Sequential redesign of a minibinder against a RadC-like JAB domain-containing protein

The target was the RadC-like JAB domain-containing protein from unclassified Candidatus Epulonipiscium, and the starting binder was a 71-residue minibinder. The structures and binding effects described here are all computed predictions; none was measured.

Target sequence: MEKKIVMALNSADKKIFFEPQFDDMPSGLKEELKAGIIKLTDQVKGIIVVSFNENGNLIIEHQDAFPDEINVDYVINEFLNSKTQLLKSLKIWYLIYKTKEGKLAREALLKPNRPVR

Starting binder sequence: SLRVDAKVRRLSPEGVREALERVQNGAEFGGRVLSAEEAEAEAARVSAGNRLGLTPEQFRALERYFERLQQ

A model of the two together, with the target as the first chain:
């Protein structure tokens, strides 16, 4: 399966686009992710794209305009290493709401009673 | 425990073009998205389950389920 884009950001324009298919992400989780990626623009200039892979792990892609001046891969990896709990929350959320098998696990393990009948 | 294997890579030229098209219609972020209160809330979060509104037991059950599927 291909990656699914969550958000794209351009620090030159100070613009961020969040994909509508992920608007159902809990607002606290969404804002925490957005805040972290925006903070990266203090060091990573240009374009950042955040995606989920099929297993709910993030893929962060960037435009490397100055490959010999800034080790952007290192900066982004340090960010990711500092956010393990956020990443775990994102992964579980993606699996239980965006995959067929995860939705079945959510229904089986969490079995919420639905009084709306 | 459940592994989190995030990756970093460079955008292809096509990826750059697609990202620019998306962000042209994006919201401005310079003065509103990151606040001191939001940064403090992030630091104060207790566990990954609390971000999802799940009990520790519910979160562990899901975690174990997906961990086994990774094998």
């Amino acid at each position: 399966m291909e990656k699914k884009i969550v958000m794209a950001l351009n620090s030159a324009d100070k613009k961020i686009f969040f994909e509508p298919q992920f608007d159902d992400m809990p607002s606290g989780l969404k804002e925490e992710l957005k805040a972290g990626i925006i903070k990266l623009t203090d060091q990573v200039k240009g374009i950042i794209v955040v995606s989920f892979n099929e297993n709910g792990n993030l893929i962060i892609e960037h435009q490397d305009a100055f490959p010999d001046e800034i080790n952007v891969d290192y900066v982004i990896n340090e960010f990711l290493n500092s956010k393990t709990q956020l990443l775990k929350s994102l992964k579980i959320w993606y699996l239980i709401y965006k995959t067929k098998e995860g939705k079945l696990a959510r229904e089986a393990l969490l079995k919420p009673n639905r009084p709306v009948r | 425990s459940l592994r989190v294997d995030a990756k970093v890579r460079r955008l292809s030229p096509e990826g750059v073009r697609e990202a620019l098209e998306r962000v042209q219609n994006g919201a401005e972020f310079g003065g509103r998205v990151l606040s001191a209160e939001e940064a403090e809330a992030e630091a104060a979060r207790v566990s990954a389950g609390n971000r999802l509104g799940l009990t520790p037991e519910q979160f562990r059950a899901l975690e174990r389920y997906f961990e086994r599927l990774q094998q």

The first variant carried Ala27→Tyr/Leu62→Val and is expected to bind about as well as the baseline, the starting design, which was kept. Binder residue 27 lies in a loop, where its backbone pairs with target Ile16. Tyr27 kept that pairing, packed on Ile16 and added a hydrogen bond to Lys34. In the third helix, Leu62 had packed on target Ile92, Ile96 and Leu110, and the shorter Val62 lost Ile92. The new contacts at 27 may have offset the smaller side chain at 62, but the pair was not separated.

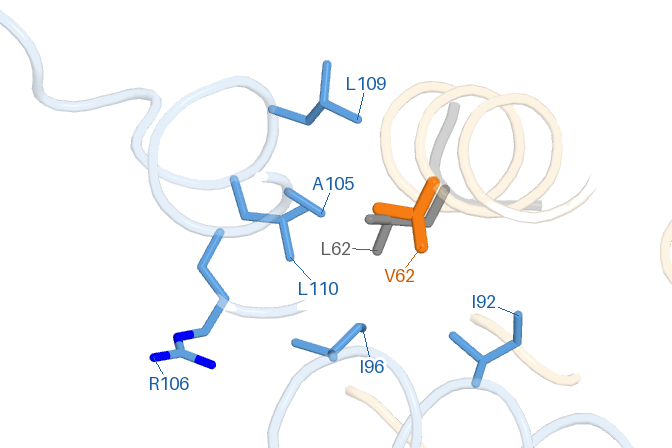
Close-up of Leu62→Val beside target residues Ile92, Ile96, Leu109 and Leu110, with the old side chain in gray, the new one in orange and the target in blue. Each close-up shows one of several predicted models, with close polar atoms joined by dashes; the text counts only contacts that most of the models share.

Next came Val16→Thr/Leu20→Asp, both in the binder's first helix. No real change in binding is expected, and the baseline stayed as it was. Thr16 still packed on target Gln63, as Val16 had. Leu20 had rested on target Ile47, whereas Asp20 made only marginal contact there and with Asn10. An acidic group gains little from an isoleucine, so the flat result suggests that Leu20 contributed little to begin with, unless Thr16 masked a loss.

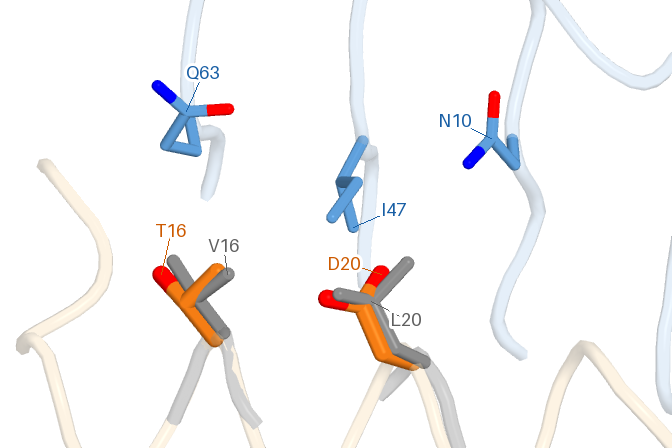
Close-up of Val16→Thr and Leu20→Asp with target residues Asn10, Ile47 and Gln63.

A third variant combined Val23→Ile in the first helix with Ala61→Arg in the third. It too is predicted to be on a par with the baseline, which was not replaced. Val23 packed on target Ala8, Leu9 and Asn10; Ile23 held all three and reached Lys15 as well. Residue 61 only grazed target Leu109, before and after the swap. One extra methylene on an already well-placed aliphatic side chain probably adds too little to matter.

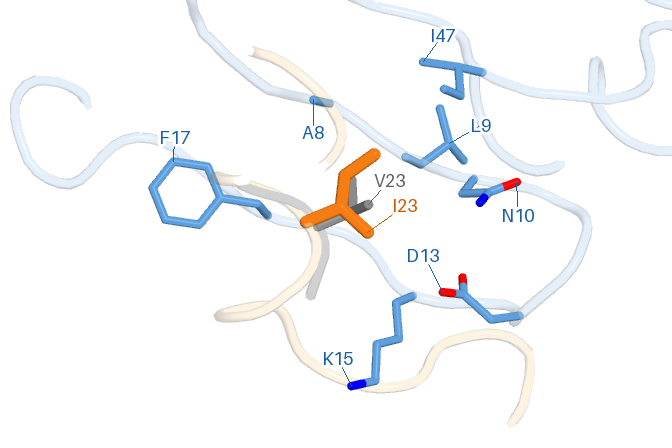
Close-up of Val23→Ile with target residues Ala8, Leu9, Asn10 and Lys15.

The swaps Asp5→Tyr/Arg51→Tyr were then made together, and this variant is expected to be a stronger binder than the starting design. Both were carried forward, making it the new baseline. In the binder's strand, residue 5 already used its backbone to hydrogen-bond target Asn57; Tyr5 added a hydrogen bond to Asn53, packing on Asn57 and backbone pairing with Leu58. In a loop, Arg51 had packed on target Leu29, Gln85, Leu86 and Ser89 and formed a salt bridge with Glu32. Tyr51 gave up the salt bridge but lay against Leu29, Glu32, Leu86 and Ser89. An aromatic ring may suit this mixed surface better than a charged chain, though this variant alone cannot say which tyrosine mattered.

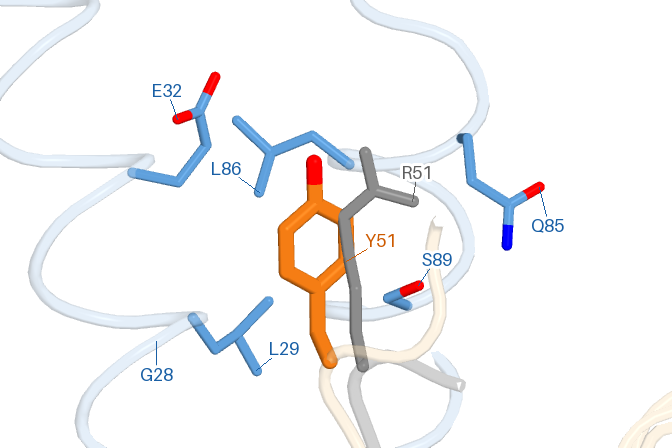
Close-up of Arg51→Tyr with target residues Leu29, Glu32, Gln85, Leu86 and Ser89.

Ala19→Lys was tested alone on that baseline, in the first helix, and is expected to be a weaker binder, so it was dropped. Ala19 had only brushed target Ala8, Ile47 and Val49. Lys19 packed on Ile47 and Val49, so contact actually increased. The likely problem is one of character: a positive charge was placed against aliphatic residues, with no acidic partner found for it.

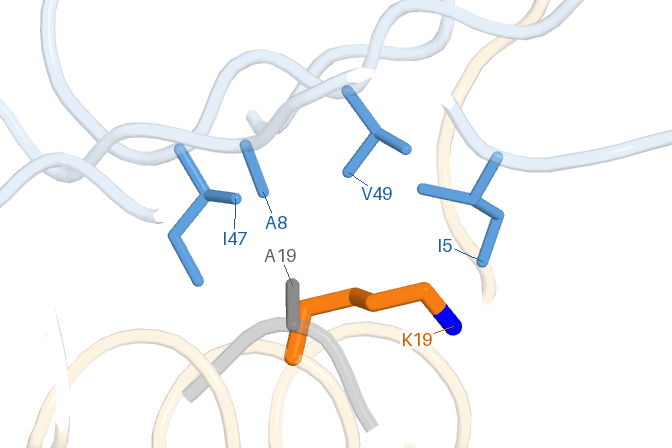
Close-up of Ala19→Lys with target residues Ile5, Ala8, Ile47 and Val49.

In the following variant, Leu11→Val/Phe66→Asn, binding is predicted to be far weaker, and the baseline was retained. Loop residue Leu11 had packed on target Ile47, Val49, Glu61 and His62. Val11 kept its backbone pairing with His62 but lost Ile47 and Val49. On the third helix, Phe66 had covered target Ile92, Leu95, Ile96 and Gly102, while Asn66 touched only Lys91 and Leu95. Both swaps removed nonpolar contact, which probably explains the size of the drop, but their shares cannot be told apart.

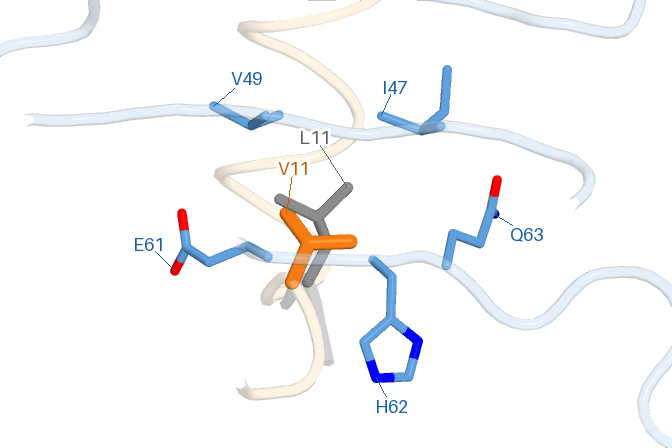
Close-up of Leu11→Val with target residues Ile47, Val49, Glu61, His62 and Gln63.

Arg9→Tyr/Tyr51→Trp followed, and its expected affinity is about that of the baseline, which stood. Strand residue Arg9 had a salt bridge with target Glu61 but also sat near the like-charged Lys3. Tyr9 lost the salt bridge while keeping its backbone pairing with Ile60 and His62. Trp51 packed on the same residues as Tyr51 and added Gly28 and Gln85. Either aromatic seems acceptable at 51, and the salt bridge at 9 may be worth little, subject to the two having been changed together.

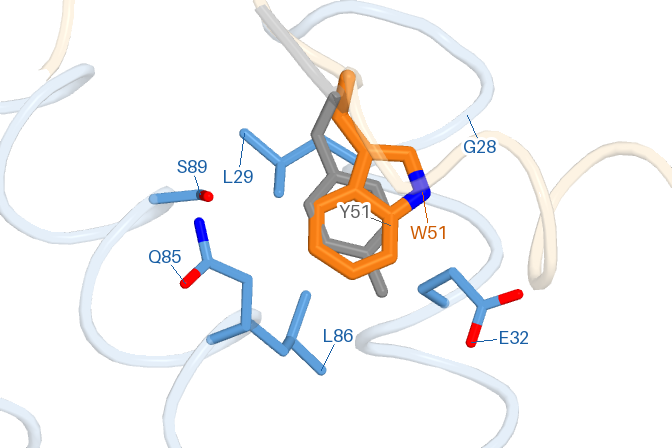
Close-up of Tyr51→Trp with target residues Gly28, Leu29, Glu32, Gln85, Leu86 and Ser89.

Ala36→Phe, a single swap in the second helix, is expected to be a stronger binder than the baseline. It was carried forward and set a new baseline. Ala36 had no lasting contact with the target. Phe36 packed on Leu9, Ser11, Lys14, Lys15, Ile16, Ile38, Thr41 and Asp42, and its backbone paired with Lys14. The backbone pairing between binder Ala27 and target Ile16 disappeared, apparently at an affordable price. A large aromatic side chain probably buries nonpolar surface here that alanine left open.

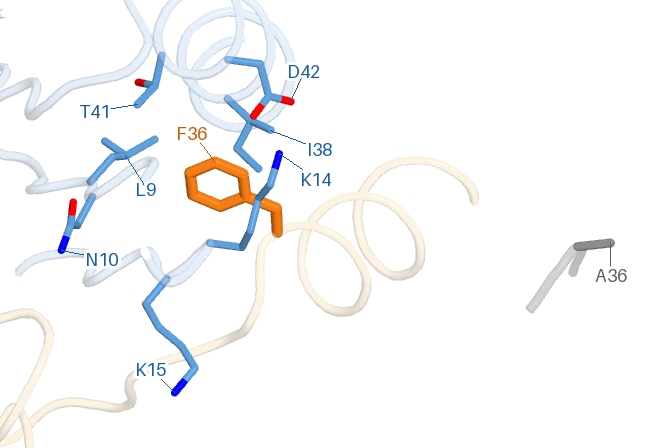
Close-up of Ala36→Phe with target residues Leu9, Lys14, Lys15, Ile38, Thr41 and Asp42, the old binder laid onto the new pose.

Leu34→Val/Ala39→Met was tried next, close to the new phenylalanine, and is expected to be a weaker binder; neither swap was kept. Leu34, in a loop, had paired through its backbone with target Ile16, and Val34 made no steady contact. Ala39, in the second helix, had touched the target only marginally, and Met39 did not hold on either. Phe36 also lost Ser11, Thr41 and Asp42. The loss may reflect this weakened packing around Phe36, but the two swaps were not tested apart.

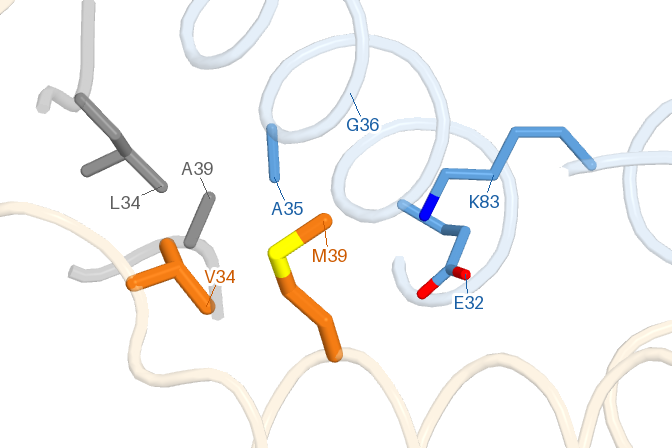
Close-up of Leu34→Val and Ala39→Met with target residues Glu32, Ala35, Gly36 and Lys83, the old binder laid onto the new pose.

The first helix was revisited with Ala19→Met/Arg22→Phe, a variant predicted to bind far more weakly than the baseline, which remained in place. Met19 packed on target Ala8, Ile47 and Val49, all nonpolar. Arg22 had packed on Ala8 and Phe17 and formed a salt bridge with target Glu19; Phe22 packed on Ile5 and Phe17 but could not replace that charge pair. Its loss is a plausible cause, although binder Val23 also let go of Ala8 and Leu9, and Met19 may share the blame.

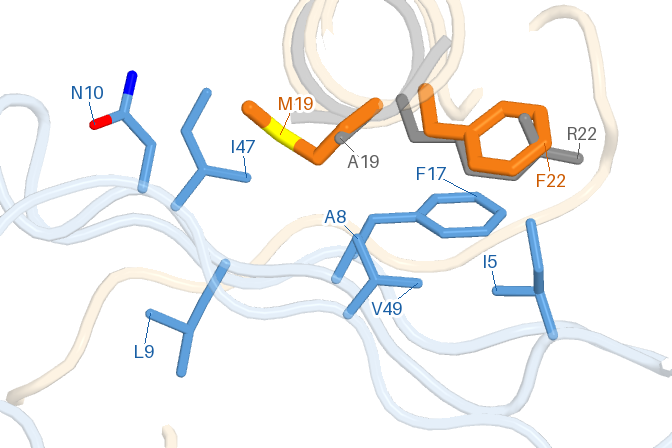
Close-up of Ala19→Met and Arg22→Phe with target residues Ile5, Ala8, Phe17, Ile47 and Val49.

Leu52→Val was made on its own, in the loop before the third helix. It is expected to be a far weaker binder and was not adopted. Leu52 had packed on target Ile92 and Trp93. Val52 lost both, and its backbone hydrogen-bonded Tyr97 instead. Since nothing else was changed, the drop can be assigned to this swap; the shorter side chain probably no longer fills the space beside those two nonpolar residues.

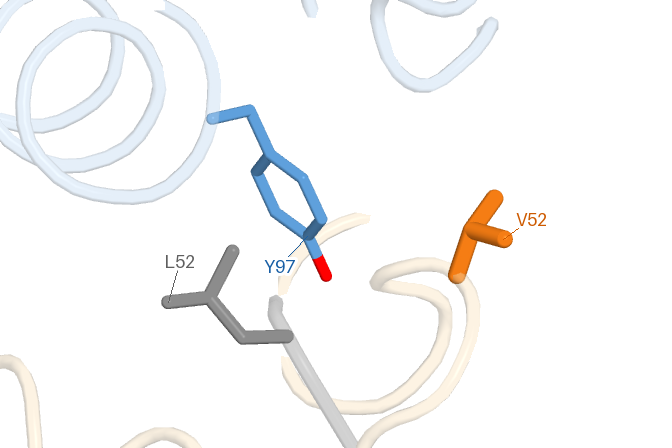
Close-up of Leu52→Val with target residue Tyr97, the old binder laid onto the new pose.

Arg10→His, another single swap, sits in the binder's strand and is expected to leave binding about level with the baseline, which was unchanged. Arg10 had formed a salt bridge with target Asp64; His10 packed on His62 instead. The charge pair therefore seems to add little, perhaps because it is exposed to water.

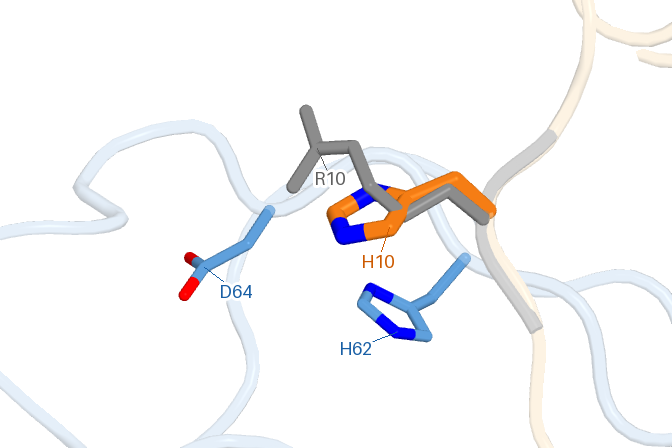
Close-up of Arg10→His with target residues His62 and Asp64.

With Leu11→Phe/Glu40→Arg, the prediction is a weaker binder, and the baseline was kept. Phe11 held every contact of Leu11, including the backbone pairing with His62, and added Ile48 and Gln63. Glu40, in the second helix, had packed on target Ile38, which Arg40 scarcely reached. Contacts at residue 11 do not explain the result. The loss at 40 might, as might the disappearance of the contact between Phe66 and Ile92.

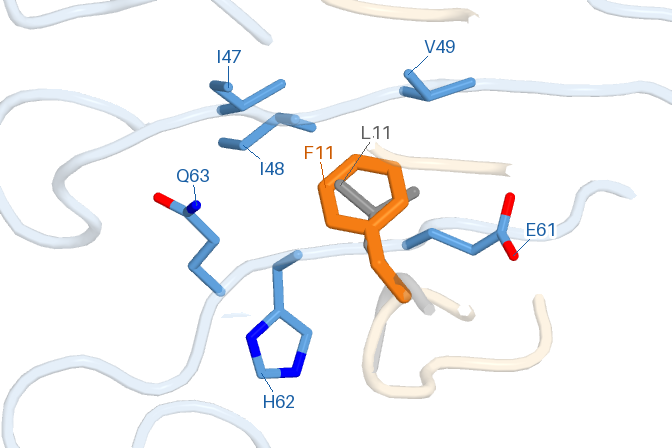
Close-up of Leu11→Phe with target residues Ile47, Ile48, Val49, Glu61, His62 and Gln63.

Phe59→Ser/Phe66→Gly stripped two aromatic rings from the third helix, and the variant is expected to be a weaker binder than the baseline, which carried on. Phe59 had packed on target Lys88, Ser89 and Ile92, and Ser59 made no steady contact. Gly66 kept only a slight touch on Leu95. Losing nonpolar surface against Ile92, Leu95 and Ile96 is the likely reason, with the share of each position unknown.

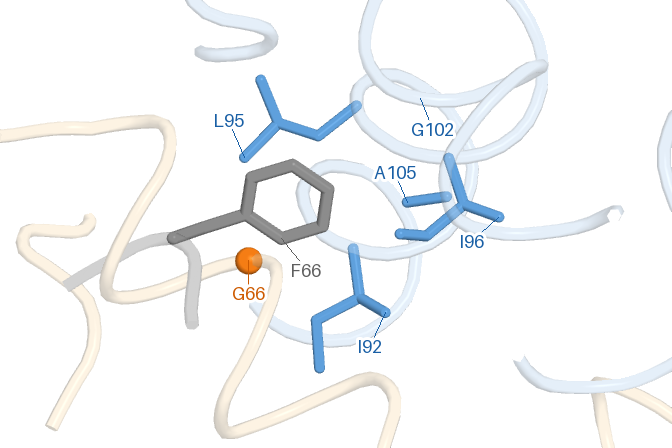
Close-up of Phe66→Gly with target residues Ile92, Leu95, Ile96 and Gly102.

Tyr5→Asp/Ser47→Pro returned residue 5 to its original identity, and the expected binding is about equal to the baseline, which was left alone. Asp5 lost the hydrogen bond to Asn53, the packing on Asn57 and the pairing with Leu58, keeping only its backbone hydrogen bond to Asn57. Residue 47, in a loop, had no steady contact either way. Tyr5 thus appears dispensable, which hints that Tyr51 brought most of the earlier gain, unless Pro47 compensated.

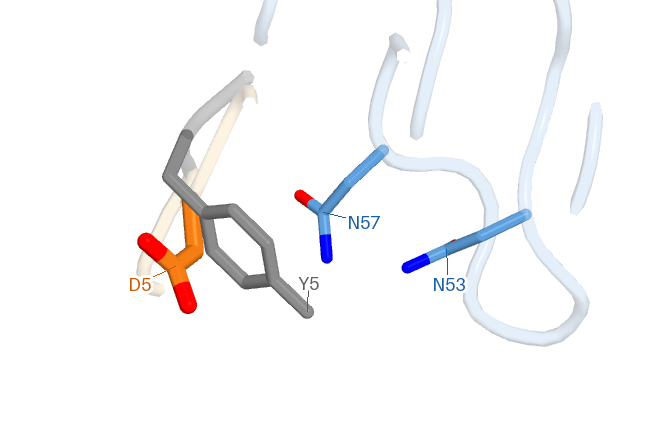
Close-up of Tyr5→Asp with target residues Asn53 and Asn57.

Val46→Ala/Thr55→Ser, two loop swaps, is expected to be a weaker binder, and the baseline stayed. Val46 had packed on target Ser27 and Glu31, while Ala46 was too short to keep either contact. Residue 55 had no steady contact before or after, so the loss at 46 is the likelier cause, though not a proven one.

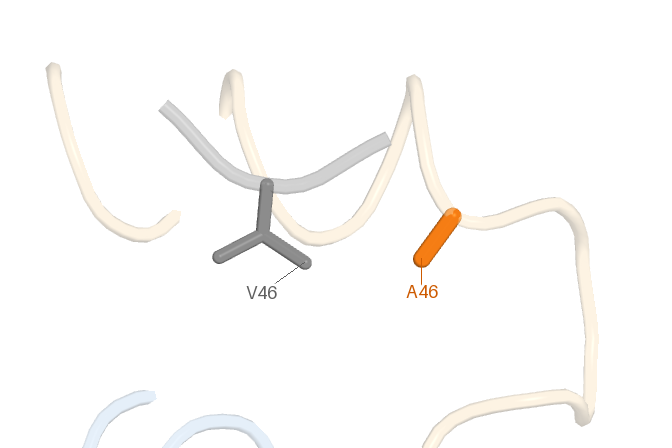
Close-up of Val46→Ala, the old binder laid onto the new pose, with no target residue close enough to be drawn.

The best design overall was therefore the one that carried Asp5→Tyr, Arg51→Tyr and Ala36→Phe, and it is expected to be a much stronger binder than the starting design.

Final binder sequence: SLRVYAKVRRLSPEGVREALERVQNGAEFGGRVLSFEEAEAEAARVSAGNYLGLTPEQFRALERYFERLQQ

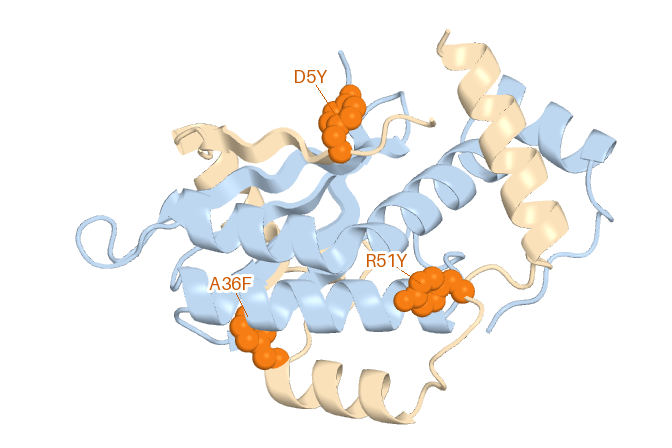
The whole final complex, with the target in pale blue, the binder in pale orange and the side chains that differ from the start as orange spheres.

Taken together, the predictions favor a binder that covers this target's nonpolar patches with well-fitted side chains. The clearest evidence comes from single swaps: a large aromatic at binder position 36, against Leu9, Ile16 and Ile38, and leucine rather than valine at 52, against Ile92 and Trp93. Phenylalanine at 66 is also favored, since both variants that removed it were weaker, each alongside a second swap. Phe59 and Val46 look worth keeping on thinner evidence, as does Leu11, where both a smaller and a larger replacement appeared in weaker variants. Position 51 suits tyrosine or tryptophan, facing Leu29, Glu32 and Ser89.

Charge needs more care. Lysine at 19 is disfavored beside Ile47 and Val49, and methionine there did not help in its one pairing. Arg22, which meets Glu19, is best left in place, whereas the salt bridge of Arg10 seems expendable and that of Arg9 may be. Tyr5 is optional. What to avoid, on these predictions, is trimming the nonpolar side chains that face Ile92 and its neighbors, placing an unpartnered charge on an aliphatic patch, and assuming that more contacts always mean tighter binding.